# Mutational analysis of a minibinder against dynactin subunit 5

The target was dynactin subunit 5 from Pezizomycotina.

Target sequence: MPPKAPKSEYIETDTGNKVSRRSIILGTPHIILGGRTAIQTEACLRGDLHRLSSPSTSTSTSAPGGTSVIAPSALIRPPSRLHRGTYTYVAQKIGDHVLVGERAVVEAASIGNHVVIGAGAVLGKFCIIKDGVKVLDGAVLPAGMVVPSGSVVGGRPARIVGEVGEGWGMLPGSEGADLRERIRAIA

Starting binder sequence: GIEDLSDEEQERALRKDLKEAGMSDEMINNSVRNFKDFKEELPHMQEMGQDLTIQDAYDAMKEQ

Modelled complex:
Amino acid sequence: MPPKAPKSEYIETDTGNKVSRRSIILGTPHIILGGRTAIQTEACLRGDLHRLSSPSTSTSTSAPGGTSVIAPSALIRPPSRLHRGTYTYVAQKIGDHVLVGERAVVEAASIGNHVVIGAGAVLGKFCIIKDGVKVLDGAVLPAGMVVPSGSVVGGRPARIVGEVGEGWGMLPGSEGADLRERIRAIA
Amino acid sequence: GIEDLSDEEQERALRKDLKEAGMSDEMINNSVRNFKDFKEELPHMQEMGQDLTIQDAYDAMKEQ
């Protein structure tokens, strides 16, 4: 039998997360993964950007939900605000079954469940993405945009351009429904 | 802050600020609609524990 292989590309956690050894995860205590979630190569999670001014605040900075994929080189960064000359950050909430595409930049305040964010998309500060949304590749959402459930958004600047069908992201064969299988196949 | 203003006053202030920043009328209208939509969602997000304010929404519109 061959000798033991070098360390694997991914670190597996007790809750089934797969985290690339080449991912860039800053402020780890402020990042809570929901389980069965993949963080791929060079994806960057800025958990170090959090509110420091409230000693009673214990909320996480960014918490991708369960069965989610943060694709290579995606950037997850909490939205910032300037308050009386000082920058502060607002914690992000990201739901279950979310695909963040390669090189996407996410500065949204909230992302719901069963959301697919296309490659290279930019979610501007404080966007609110509701459940079952498809963000097309390369879309640039302006700050504060609220995307209703079931919408398809695209363009620069992004606009609502359509709707997904019923069961999208959940029915077998629909886009985003295969994240569990995709995560299982990551080696 | 702007939370002391009525809804109508907030919208007028935002339109004025965006126009002074050089935005087209179409972009201003879209930004104001986004601001209104954000305000409608804000109570739900606060109930879910997010520390968001109306000032956060207003400032976000001006950073584009």

All structures and binding changes were computational predictions, and none was confirmed by measurement.

## 1. D56L

Asp56, in binder helix 3, had no assignable partners because the starting design could not be reliably placed on the target. The predicted affinity conferred by D56L far exceeded that of the start. Leu56 packed against target Arg81, Val90 and Phe126, and in this background the nonpolar contact probably helped anchor the helix. The variant became the template for further mutations.

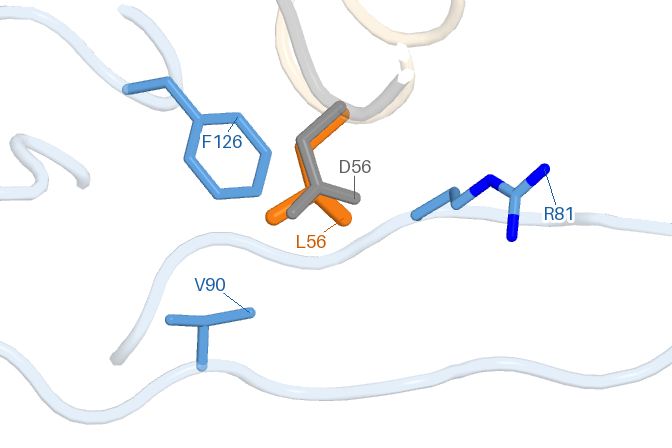
D56L beside target Arg81, Val90 and Phe126, with the old side chain gray, the new one orange and target residues blue. Throughout, dashed lines are the polar contacts of just the one model drawn; only those that persist from model to model count as bonds in the text.

## 2. M48I and L56E

Binder Met48, in helix 2, made a backbone hydrogen bond to target Lys93, while Leu56 lay against target Arg81, Val90 and Phe126. With M48I and L56E, predicted target engagement was greatly reduced, and the template was kept. No reliable binding mode remained. Loss of the leucine packing was a plausible cause, although the mutations were not separated.

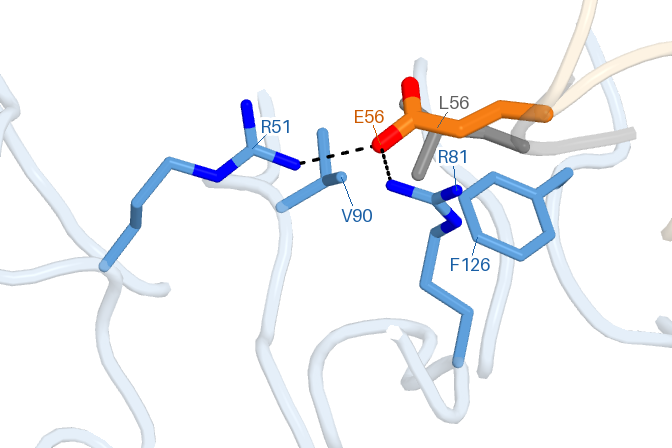
L56E with target Arg51, Arg81, Val90 and Phe126.

## 3. M48E

M48E replaced the helix 2 methionine that made the backbone hydrogen bond to target Lys93. The variant was predicted to bind better and became the template. Glu48 formed a salt bridge with that lysine, suggesting a benefit from complementary charge.

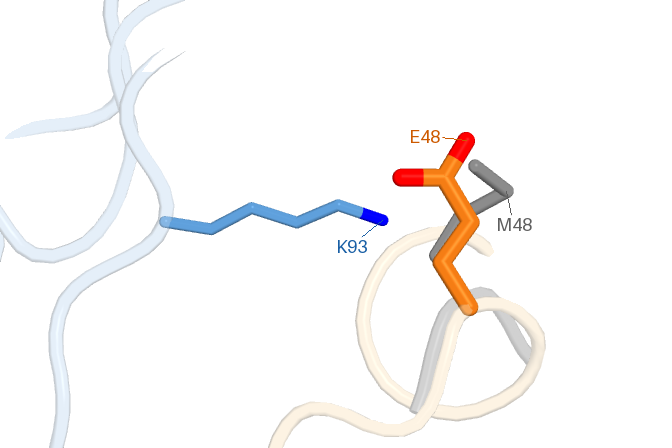
M48E beside target Lys93.

## 4. M61V

Binder Met61, in helix 3, rested against target Ala143 and Gly144. Versus the template, the M61V variant was predicted to be the weaker binder and was dropped. Val61 reached only Ala143. Binder Gln64 gained packing there, but binder Phe38 lost contact with Gly144. The short, branched valine probably covered this surface less well than flexible methionine.

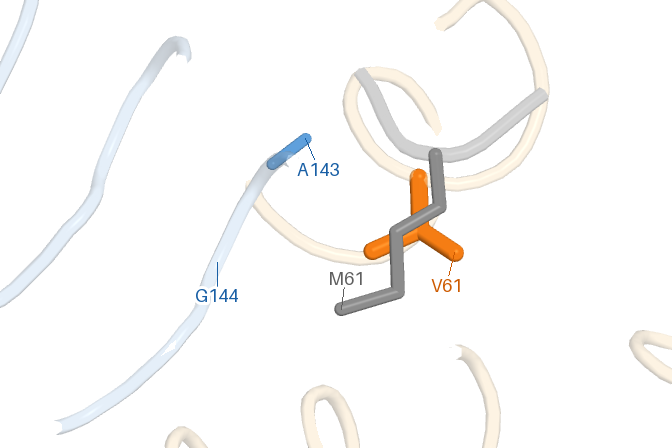
M61V with target Ala143 and Gly144.

## 5. Q64H

The binder's terminal Gln64 hydrogen-bonded to the backbone of target Ala143. Modelling suggested that Q64H severely hindered recognition, and it was not retained. His64 made no persistent contact, perhaps because its ring could not reproduce the reach and geometry of the glutamine amide.

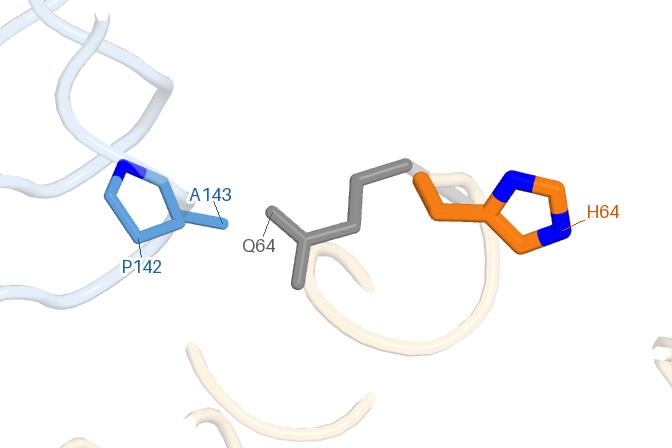
Q64H with target Pro142 and Ala143.

## 6. E3D

Glu3, in the binder's N-terminal loop, had no stable target contact. E3D left predicted binding about as strong, and the template was unchanged. Asp3 also lacked a partner, as expected for a conservative change away from the interface.

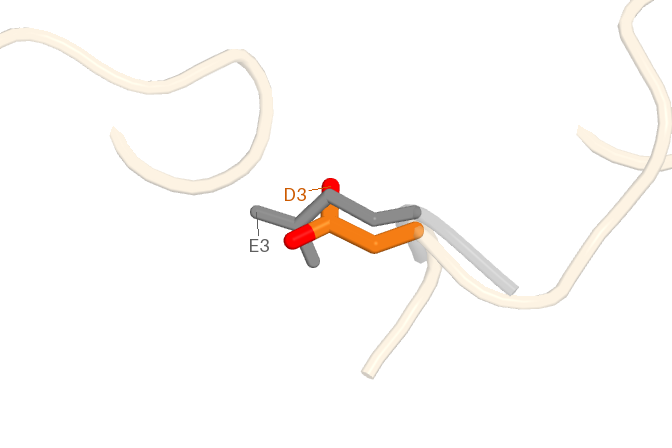
E3D, with no target residue near enough to draw.

## 7. Q64F

Q64F replaced the terminal glutamine that bonded to the backbone of target Ala143. Its predicted affinity trailed far behind that of the template, which was kept. The binder could no longer be placed with confidence. Phenylalanine has no side-chain hydrogen-bond donor, and this result, like Q64H, pointed to a need for the amide.

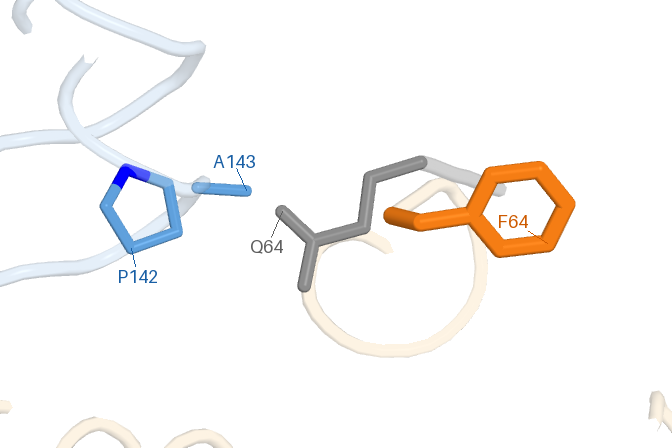
Q64F with target Pro142 and Ala143.

## 8. E3D and M45L

Binder Glu3 lay off the interface, whereas Met45, in helix 2, contacted target Ile128. With E3D and M45L, computed target engagement was comparable to that of the template, and neither was adopted. Asp3 remained unengaged and Leu45 preserved the Ile128 contact, suggesting that an aliphatic side chain of similar size sufficed.

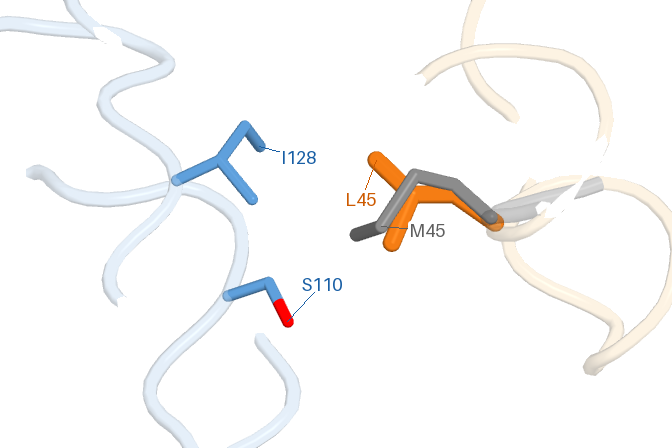
M45L with target Ser110 and Ile128.

## 9. Q55V

Binder Gln55, in helix 3, only grazed target Arg81. The Q55V variant was predicted to bind far worse and was discarded. It had no dependable position on the target. So marginal a contact did not explain the loss, although valine's low helix propensity may have contributed.

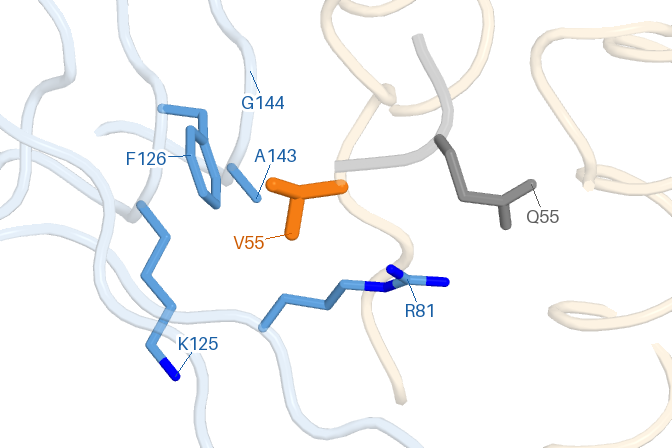
Q55V laid onto the template's pose, with target Arg81, Lys125, Phe126, Ala143 and Gly144.

## 10. L42A and L56D

Binder Leu42, in helix 2, had no lasting target contact, while Leu56 packed against target Arg81, Val90 and Phe126. Versus the template, the variant carrying L42A and L56D was predicted to be the stronger binder, and both mutations were carried forward.

Ala42 likewise lacked a partner. The restored Asp56 formed a salt bridge with Arg81 and touched Phe126. Binder Asp51 gained a salt bridge and a backbone hydrogen bond to Arg81, while binder Asp59 lost its contacts with that arginine and binder Leu52 lost its packing against target Ala109.

Aspartate had also occupied position 56 in the poorly defined starting complex, so its value apparently depended on context, which now included Glu48 and Ala42. Neither new mutation could be credited alone.

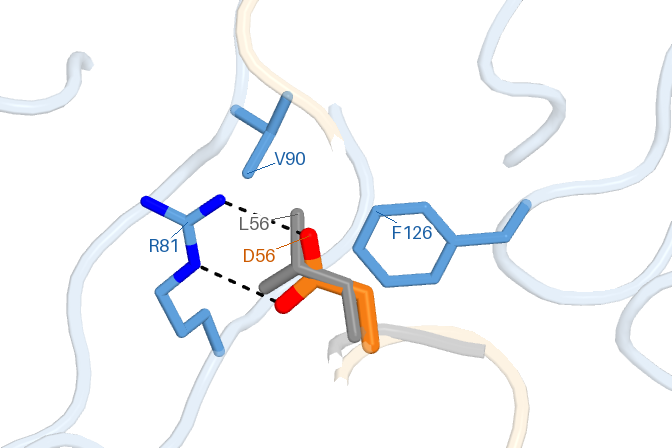
L56D with target Arg81, Val90 and Phe126.

## 11. E48T

Binder Glu48 formed a salt bridge with target Lys93. Modelling suggested that E48T hindered recognition, so glutamate was kept. Thr48 made only a backbone hydrogen bond to the lysine, as methionine had, which supported a role for the charge pair.

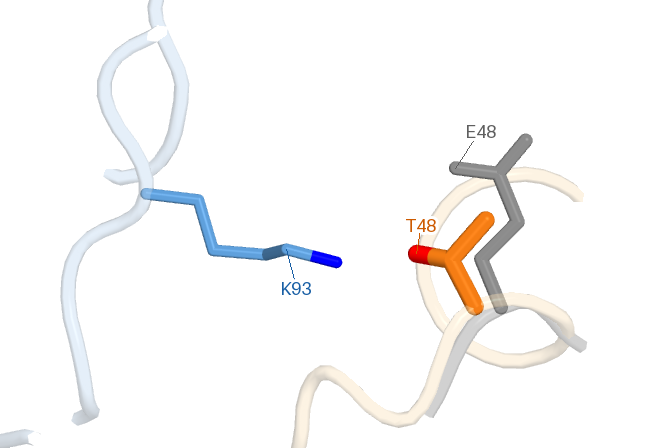
E48T beside target Lys93.

## 12. M61H

Binder Met61 covered target Ala143 and Gly144. M61H left the design a much weaker predicted binder and was rejected. His61 hydrogen-bonded to the Ala143 backbone, and binder Asp56 gained packing against target Arg81. These contacts apparently could not replace the methionine's nonpolar coverage. As with valine, the Gly144 contact was lost.

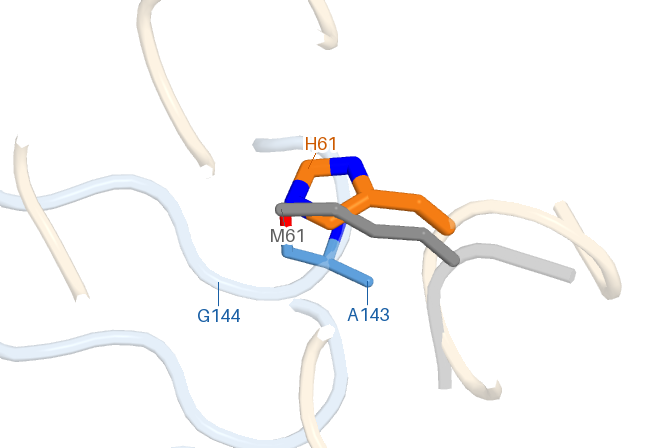
M61H with target Ala143 and Gly144.

## 13. L52M and D56M

Binder loop residue Leu52 lightly brushed target Arg81, Val90, Ala109 and Phe126, while binder Asp56 paired with Arg81 and touched Phe126. The predicted affinity conferred by L52M and D56M fell far below that of the template, which was retained.

Met52 contacted target Val90, and Met56 lay against target Arg81, Thr88, Val90 and Phe126. Binder Asp59 gained a salt bridge to Arg81, and binder Ala60 met Phe126. However, the binder lost its Glu48 salt bridge, its Asp51 backbone bond to Arg81 and its Met27 contact with target Pro157. The added packing probably failed to offset the lost polar interactions, though neither mutation was isolated.

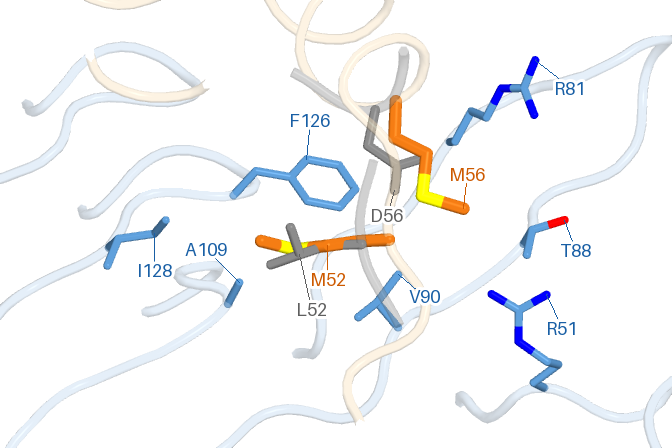
L52M and D56M with target Arg51, Arg81, Thr88, Val90, Ala109, Phe126 and Ile128.

## 14. E41D and D56E

Binder Glu41, in helix 2, packed against target Ile128, Lys130 and Val146 and formed a salt bridge with Lys130. Binder Asp56 engaged target Arg81 and Phe126. With E41D and D56E, predicted engagement was sharply reduced, and both were dropped. No well-defined complex emerged. Because charge was conserved, side-chain length probably mattered at one or both sites.

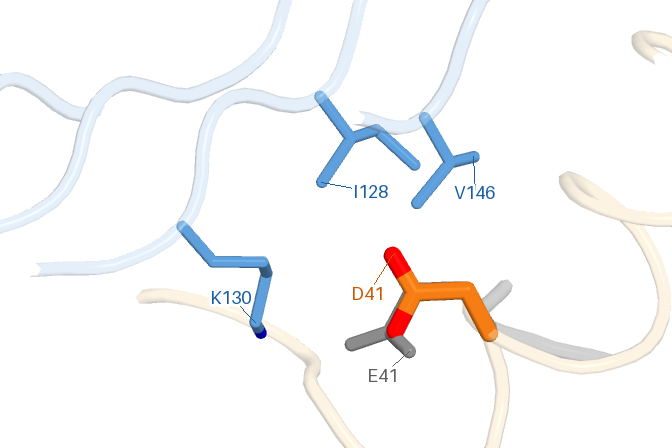
E41D laid onto the template's pose, with target Ile128, Lys130 and Val146.

## 15. E26Y

Binder Glu26, in helix 2, formed a salt bridge with target Arg159. The E26Y variant was predicted to bind about as well and was not adopted. Tyr26 instead rested against target Pro157, so ring packing may have compensated for the lost charge pair.

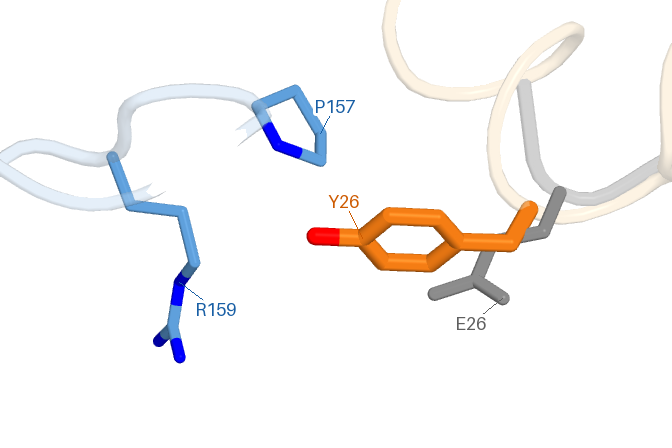
E26Y with target Pro157 and Arg159.

## 16. N34D

Binder Asn34, in helix 2, contacted target Met145. Versus the template, N34D gave the weaker predicted binder and was set aside. Asp34 kept that contact and paired with target Arg159, while binder Glu26 lost its own bridge to the arginine. Binder Met27 and Glu41 lost packing against target Pro157 and Lys130, respectively. Binder Gln50 gained a hydrogen bond to the backbone of target Ala91, and Asp56 packed against target Arg81. The new salt bridge seemed to displace an existing one at a cost to helix 2 packing.

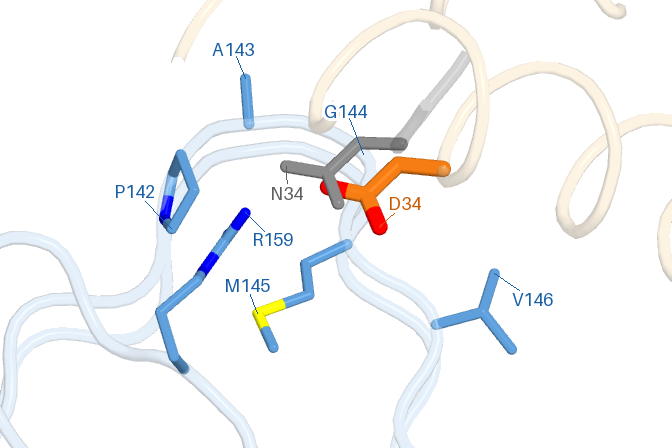
N34D with target Pro142, Ala143, Gly144, Met145, Val146 and Arg159.

## 17. M45F

Binder Met45 lay against target Ile128. Modelling suggested that M45F strongly hindered recognition, and methionine was kept. Phe45 contacted target Ser110 and Ile128, and binder Gln50, Leu52 and Ala60 gained contacts with target Ala91, Ala109 and Phe126, respectively. However, binder Glu41 lost its packing against target Ile128 and Lys130. The bulky ring, unlike leucine, may have crowded this neighbour one helical turn away.

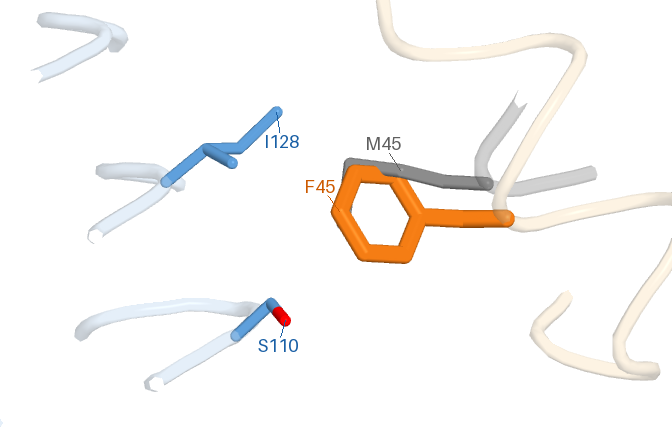
M45F with target Ser110 and Ile128.

## 18. R12K

Arg12, in binder helix 1, had no persistent target contact. R12K left the design an about equally good predicted binder and was not retained. Lys12 also lay off the interface. Binder Arg33 approached the like-charged target Arg159, and binder Met27 lost contact with target Pro157, without evident net cost.

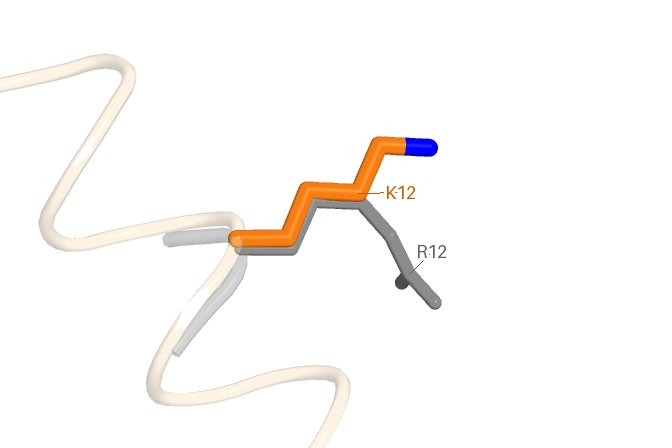
R12K, with no target residue near enough to draw.

## Final design and predicted requirements

Variant 10 was the best overall, with a confidently modelled interface and far better predicted binding than the start. Because position 56 had reverted to aspartate, it differed from the start only by L42A and M48E.

Final binder sequence: GIEDLSDEEQERALRKDLKEAGMSDEMINNSVRNFKDFKEEAPHMQEEGQDLTIQDAYDAMKEQ

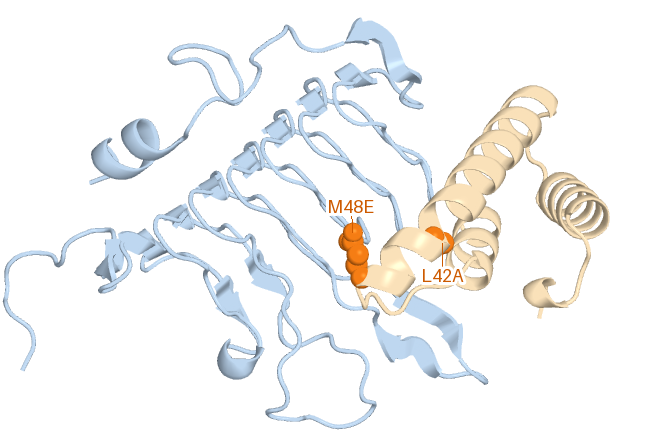
The final complex, with the target pale blue, the binder pale orange and side chains that differ from the start as orange spheres.

The predictions favored acidic binder residues facing the target's basic ones: Glu48 with Lys93, Glu41 with Lys130, Asp51 with Arg51 and Arg81, Asp56 with Arg81, and Glu63 with Lys125. Position 56 was context-dependent, since leucine also served in an earlier template, and position 26 accepted glutamate or tyrosine.

Nonpolar packing came from binder Phe38, never mutated, against target Phe126, Ile128, Gly144 and Val146. Around it, the predictions favored methionine or leucine at position 45 against target Ile128, methionine at 61 across target Ala143 and Gly144, and neutral asparagine at 34 against target Met145. Glutamine was preferred at 64, where it bonded to the Ala143 backbone.

They disfavored removing the charge at 48, adding an acid at 34, phenylalanine at 45, valine at 55, valine or histidine at 61, and aromatic rings at 64. Changing both acid lengths at 41 and 56, or placing methionines at both 52 and 56, was also unfavorable. Additional contacts alone did not ensure better predicted binding, particularly when they disturbed those along helix 2.